Client: The target is heterocyst frequency control protein PatD from Cyanobacteriota, possibly a single domain of it: MAKLSSEQRTIIWELKQRLLDILDEAKSTEFNLLNRFGETDRTIVALDQLTEIAEQAKERFSQLSTLQILIYESQPVATRDLLRLLNEKIAIIQNRVPALERSIEEIKTDWSLS

The starting minibinder is: SDEVRRKVEDVARRGRELAKREGIDVKEAIAEELKETVREEASGKERKIALLKIDLLGDRIRDNPDLTEDAVLEEVAEILRAVAERNQ

This is the structural model for those sequences.
Amino acid sequence: MAKLSSEQRTIIWELKQRLLDILDEAKSTEFNLLNRFGETDRTIVALDQLTEIAEQAKERFSQLSTLQILIYESQPVATRDLLRLLNEKIAIIQNRVPALERSIEEIKTDWSLS
Amino acid sequence: SDEVRRKVEDVARRGRELAKREGIDVKEAIAEELKETVREEASGKERKIALLKIDLLGDRIRDNPDLTEDAVLEEVAEILRAVAERNQ
């Protein structure tokens, strides 16, 4: 019996890739903002927001990774409790990812970054 | 059990005190105090699972303003009950 369905595996890896893309974009935007404008009273709010976005992306990636490992370590099968926890985390992360992506785009627009 | 009930009441008390002291949401403060209890009383795989459940509870609290303190304490009880069963 498979631990996770093909559909679940695809969703998890797609979310994990989007979370890494968010991390990369947040750090890139932070770098560009510092490079062009420095750390000032005007930029500090955006820099703090980008730091928080990056930390959220890392934390959510780590949570999914921990759940995957716990599920695949489980023998003979994963518990229903673990699978329910995974499905609930997937749903939360699916909800949060677009807001994180949108927040980065708003900062880029506000500061005329590519 | 009586031990789990006492721990739930202790977590609730510590959470309410934290919320009053720091001026933060009482439901979030209860979740933070539950993390401390889990860190002290669980280990290994069971600690990881419990902490993930608490993080999910935190997400639910933030996403659902109508979630009651009693509903949060029901989840606290479930998490502590699972930790207690593992330690037995």

Consultant: Every structure and effect discussed here is predicted, and none comes from measurement.

Client: In the first round, would you classify the binder changes D55->S and D63->W as affinity-enhancing, affinity-reducing or neutral?

Consultant: Affinity-reducing, by prediction, so the starting design remains our template. Binder D55 forms salt bridges with target R60 and K89, whereas serine offers only hydrogen bonds, to target Q63 and K89. Tryptophan rests against target R96, which loses its bridges to binder D63 and D59. Removing two acids probably suits this basic patch poorly.

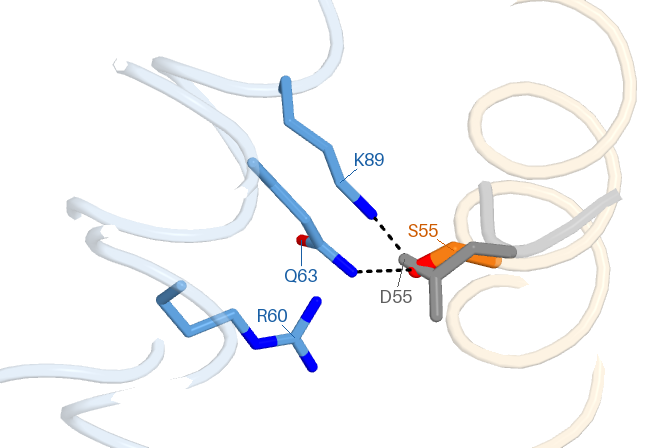
D55->S near target R60, Q63 and K89, with the old side chain gray, the new one orange and target residues blue. In every panel, a dashed line is a polar contact in that particular model; the description keeps to bonds found in a majority of the models.

Client: What do L52->I and K53->W do to complex formation?

Consultant: They are predicted to leave it about the same, and neither is kept. Isoleucine retains the contacts with target Q63, L67 and L85 and adds T66. Tryptophan still lies against target L85 but gives up lysine's salt bridge to D81. Added packing may offset lost charge pairing.

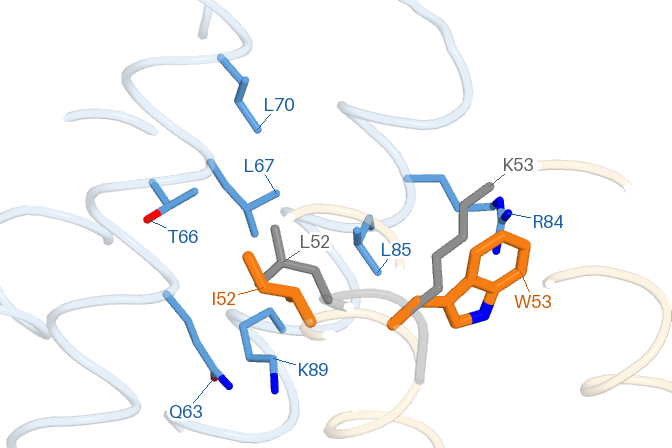
L52->I and K53->W, with target residues including Q63, T66, L67 and L85.

Client: Do K45->H and K48->W bring stronger binding than the template's?

Consultant: No, predicted binding weakens greatly. Histidine meets target L70 as lysine does, while tryptophan spreads from target T66 onto Q63, L67 and L70. Farther along the binder's third helix, D59 loses its bridges to target R60 and K89. The extra bulk may shift the helix, though the two changes cannot be separated.

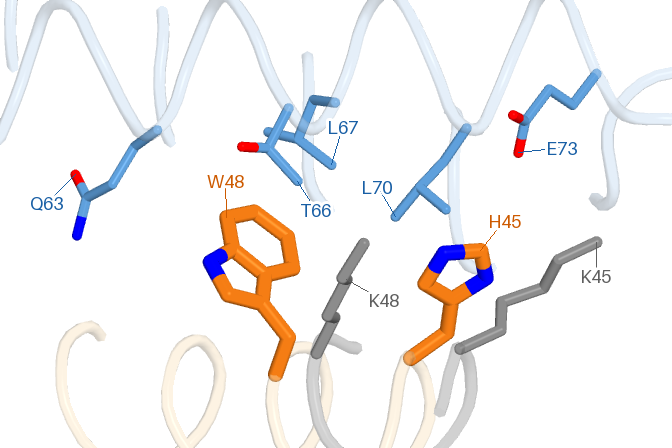
K45->H and K48->W beside target Q63, T66, L67, L70 and E73.

Client: Is R60->K with R62->Q on the binder an upgrade?

Consultant: Yes, a predicted upgrade, and this becomes the template. Binder R62 sits close to target R60 and R96, all positively charged. Glutamine removes that repulsion and hydrogen-bonds to R96. At binder position 60, an arginine with no steady partner gives way to a lysine that pairs with target E88. Either change could supply the gain.

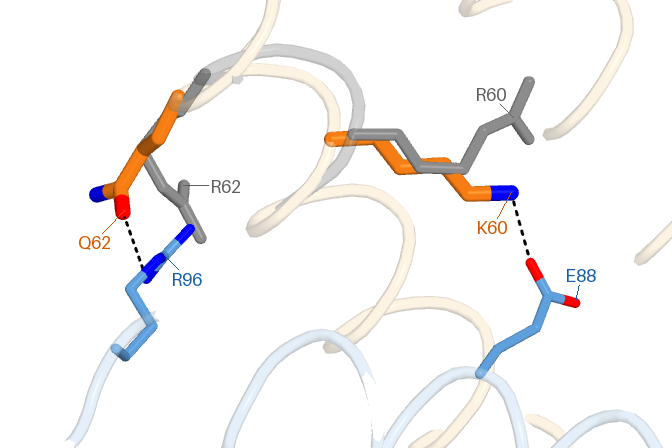
R60->K and R62->Q with target E88 and R96.

Client: How do K53->R and I61->A alter the way the binder recognises the target?

Consultant: Modelled recognition is essentially unchanged, so the template stays. Arginine keeps the contact with target L85 but loses the bridge to D81, apparently at little cost. Binder position 61 has no steady target contact in either form.

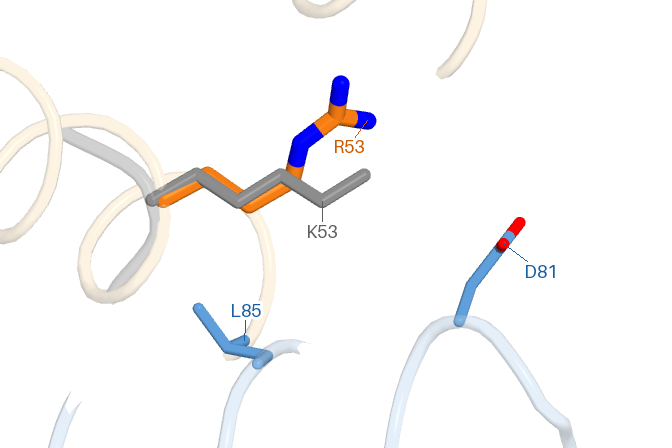
K53->R next to target D81 and L85.

Client: How would you classify Q62->E with D63->Y?

Consultant: As reducing predicted affinity. Glutamate loses glutamine's hydrogen bond to target R96. Tyrosine touches target I92 and R96 and hydrogen-bonds to the latter, but R96 loses its salt bridges to binder positions 59 and 63. As in the first round, an aromatic ring seems a poor substitute for the acid.

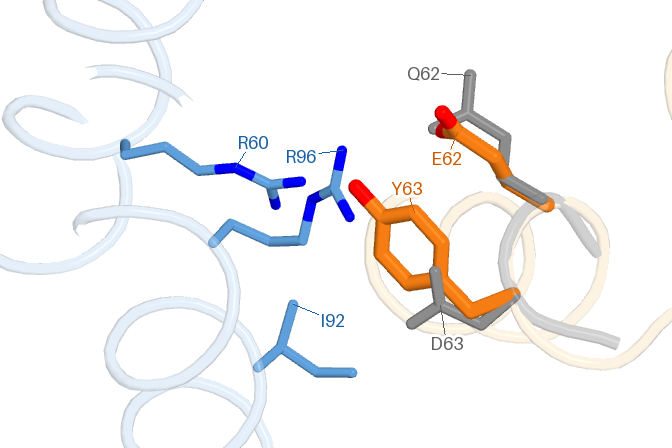
Q62->E and D63->Y near target R60, I92 and R96.

Client: What is the outlook for complex formation with L52->F and L56->Y?

Consultant: It is predicted to be strongly disfavoured. Phenylalanine keeps leucine's partners and adds target T66, but tyrosine leaves target L85 and K89, lying against E88 and I92. Binder K60 and Q62 also lose their links to target E88 and R96. Two rings may be too bulky for the middle of the interface.

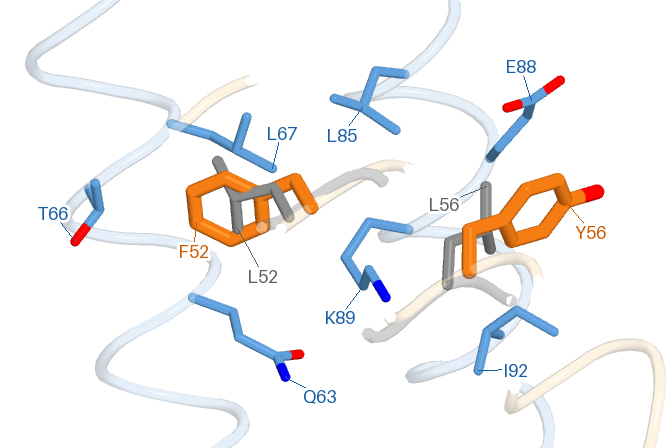
L52->F and L56->Y among target Q63, T66, L67, L85, E88, K89 and I92.

Client: Do I54->A and L67->I on the binder strengthen binding?

Consultant: Yes, stronger binding is predicted, and both join the template. Neither position makes steady contact with the target before or after, so the contacts do not explain the gain.

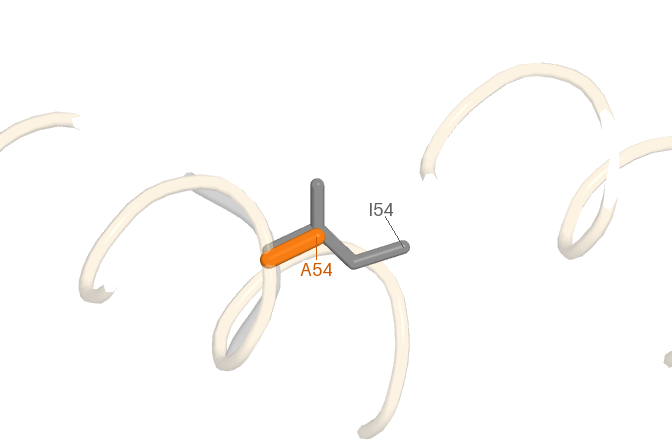
I54->A, with no target residue near enough to draw.

Client: Is D59->Q with K60->Y an upgrade?

Consultant: No, a large predicted downgrade. Binder D59 bridges to target R60, K89 and R96 and rests on I92, while glutamine only grazes that area. Tyrosine forfeits lysine's bridge to target E88 and finds no steady replacement. Losing charge pairing at both positions is the likely cause.

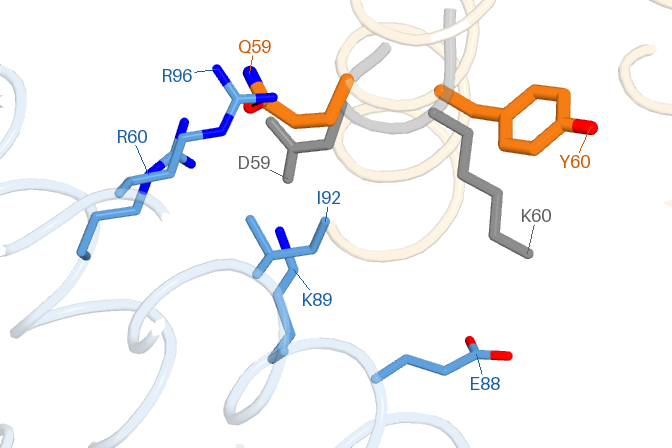
D59->Q and K60->Y with target R60, E88, K89, I92 and R96.

Client: How do K48->F and L52->I affect recognition?

Consultant: It worsens sharply in the prediction. Phenylalanine touches target T66 as lysine does, and isoleucine adds target T66 and K89 to leucine's partners, so the contacts offer no clear reason. L52->I also appears in an earlier neutral pair, which casts suspicion on replacing binder K48 without proving it responsible.

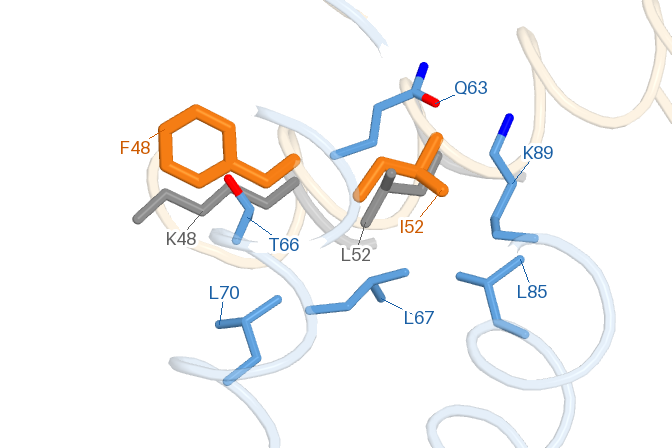
K48->F and L52->I beside target Q63, T66, L67, L70, L85 and K89.

Client: Is K48->M with I49->N enhancing, reducing or neutral for affinity?

Consultant: Reducing, as computed. Methionine preserves the contact with target T66. Binder I49 only brushes target L70 and L85 in this template, and asparagine is just as loosely placed by target D81, L82 and L85. Such small contact differences leave the cause unclear.

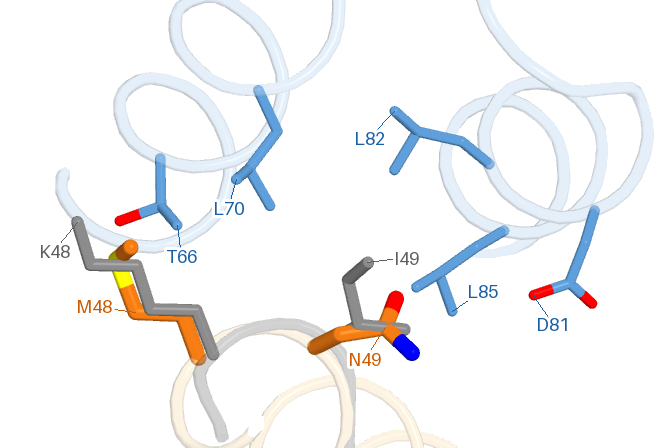
K48->M and I49->N near target T66, L70, D81, L82 and L85.

Client: What do you expect of complex formation with L52->A and L56->V?

Consultant: It is predicted to be disfavoured. Alanine keeps target L85 but no longer reaches Q63 or L67, and valine trades target K89 for I92. Binder D55 also loses its bonds to target R60, Q63 and K89. The leucines may both fill space and hold the neighbouring acid in position.

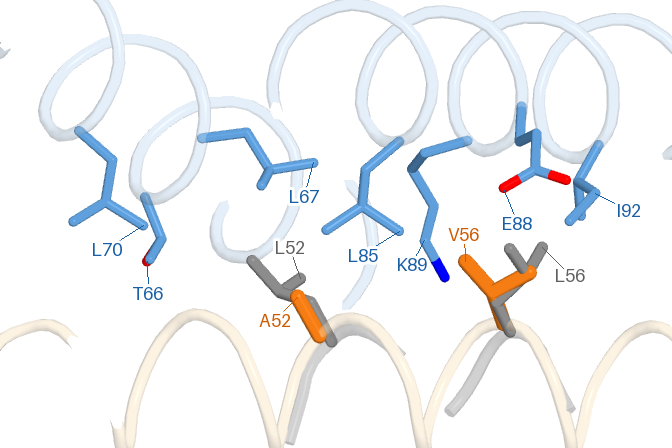
L52->A and L56->V, with target residues including L67, L85, E88, K89 and I92.

Client: Do K48->M and L56->R give tighter binding than the template's?

Consultant: No, modelled binding is much weaker. Methionine keeps target T66 and adds L70. Arginine stays on target L85, leaves K89 and forms a salt bridge with E88, while binder K60 loses its own bridge to that residue. The new pair seems merely to replace an existing one, at the expense of leucine's packing.

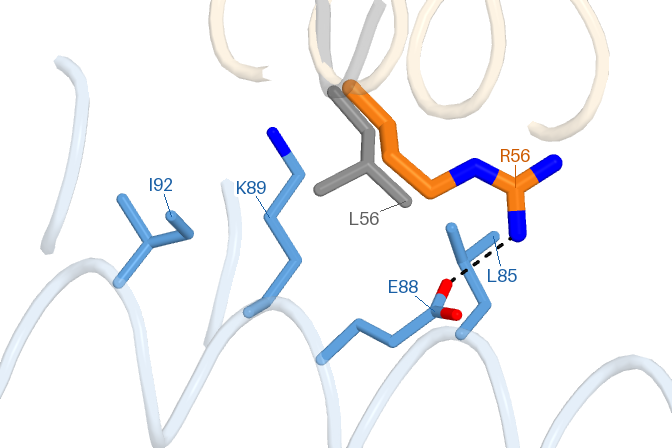
L56->R among target L85, E88, K89 and I92.

Client: Does K45->R with I61->A count as an upgrade?

Consultant: Yes, a computed upgrade, and both enter the template. Binder K45 simply leans on target L70. Arginine keeps that contact, hydrogen-bonds to the L70 backbone and to target S74, and forms a salt bridge with target E73. Its broad guanidinium group can serve several partners at once. That probably explains the gain, since binder position 61 still has no steady contact, but K45->R is not tested alone.

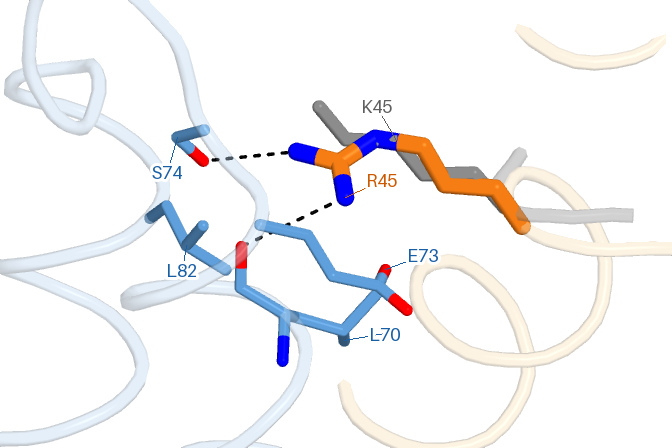
K45->R with target L70, E73, S74 and L82.

Client: What happens to recognition with R45->M and L56->D?

Consultant: It is predicted to worsen greatly. Methionine retains the packing against target L70 but none of arginine's polar bonds. Aspartate still touches target L85, but loses leucine's packing with E88 and K89 and puts a negative charge beside E88. Both changes plausibly hurt.

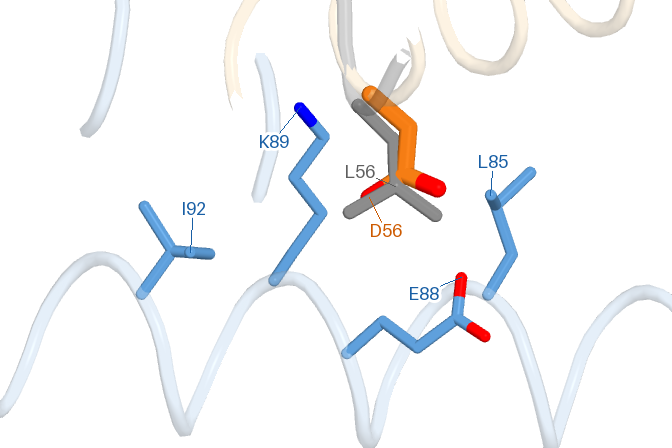
L56->D near target L85, E88, K89 and I92.

Client: Which class does K48->L with D63->Q fall into?

Consultant: Strongly affinity-reducing, by prediction. In the template, binder K48 lies against target T66 and binder D63 pairs with target R96. The variant cannot be placed reliably on the target, so its new contacts are unknown.

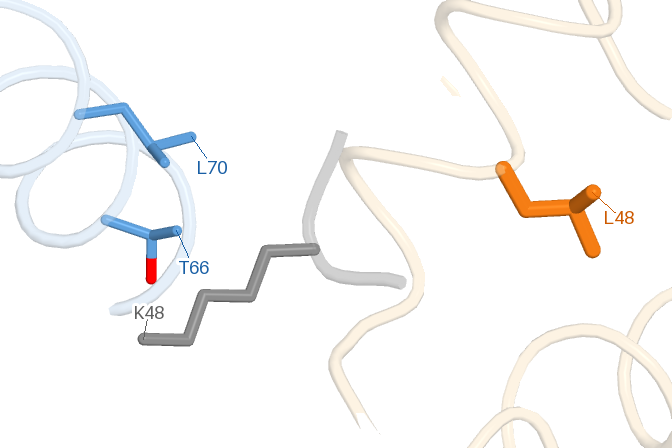
K48->L near target T66 and L70, with the variant overlaid on the template's pose.

Client: How does complex formation fare with L56->D and Q62->Y?

Consultant: It is expected to be heavily disfavoured. Aspartate again replaces leucine's broad packing with a like charge near target E88, and binder L52 loses touch with target L85. Tyrosine rests on target R96 without glutamine's hydrogen bond. Both variants carrying L56->D fall far, suggesting that an acid is unwelcome there.

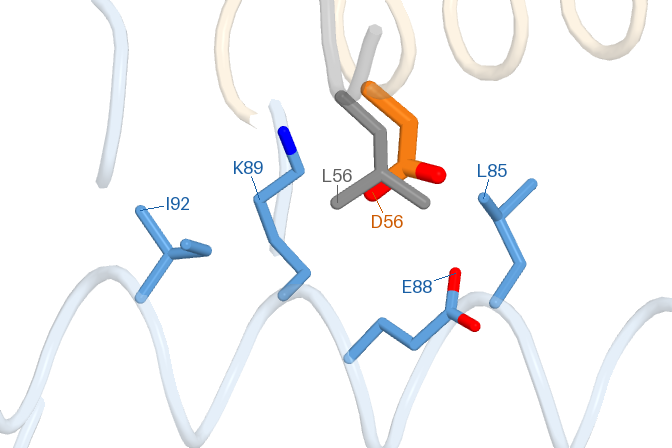
L56->D beside target L85, E88, K89 and I92.

Client: Do I49->K and L56->R bring about stronger binding?

Consultant: No, predicted binding drops steeply. In the template, binder I49 meets target L70, and binder L56 meets target L85, E88 and K89. No dependable arrangement of the complex emerges for the variant, so it is only an inference that charges disrupt this packing.

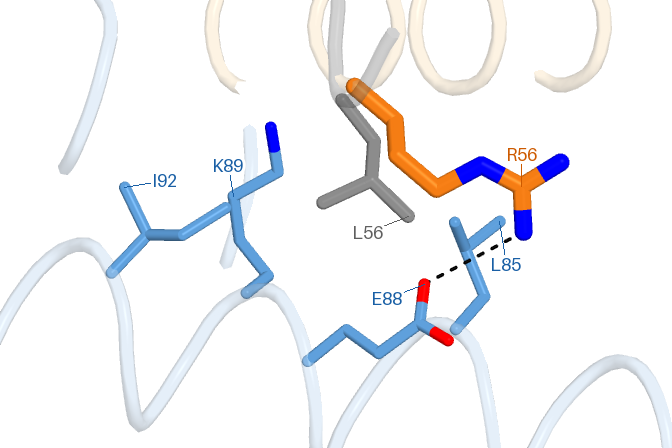
L56->R with target L85, E88, K89 and I92.

Client: Which design ranks best overall?

Consultant: The template carrying K45->R, I54->A, R60->K, I61->A, R62->Q and L67->I. Its predicted binding is far better than the starting design's, and its interface is modelled with confidence: SDEVRRKVEDVARRGRELAKREGIDVKEAIAEELKETVREEASGRERKIALLKADLLGDKAQDNPDITEDAVLEEVAEILRAVAERNQ

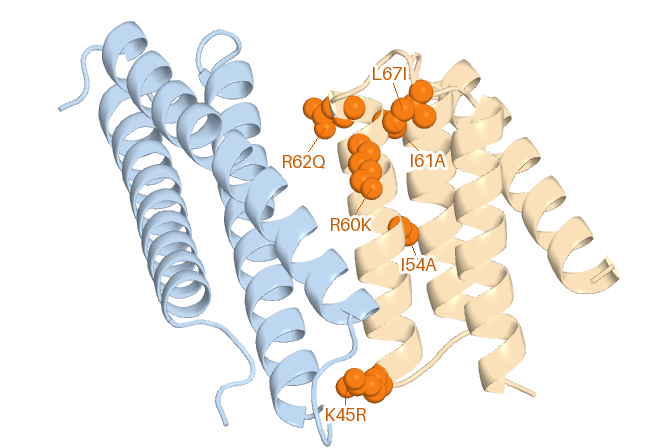
The whole final complex, with the target pale blue, the binder pale orange and side chains that differ from the start as orange spheres.

Client: What does this target want from a binder?

Consultant: The predictions favour one helix with a hydrophobic middle and matched charges on either side, though the changes come in pairs, so individual preferences are inferred. In the middle, binder L52 and L56 supply medium-sized aliphatic side chains around target L85. At one end, binder R45 engages target L70, E73 and S74, with binder I49 on L70 and binder K48 on target T66. Every variant replacing that lysine ranks lower.

At the other end, they favour acids at binder positions 55, 59 and 63 facing target R60, K89 and R96, a neutral glutamine at binder position 62, and binder K60 paired with target E88. Binder position 53 appears more tolerant. The predictions argue against removing those acids, placing a positive charge at position 62, enlarging or shrinking both central leucines, or putting either charge at position 56.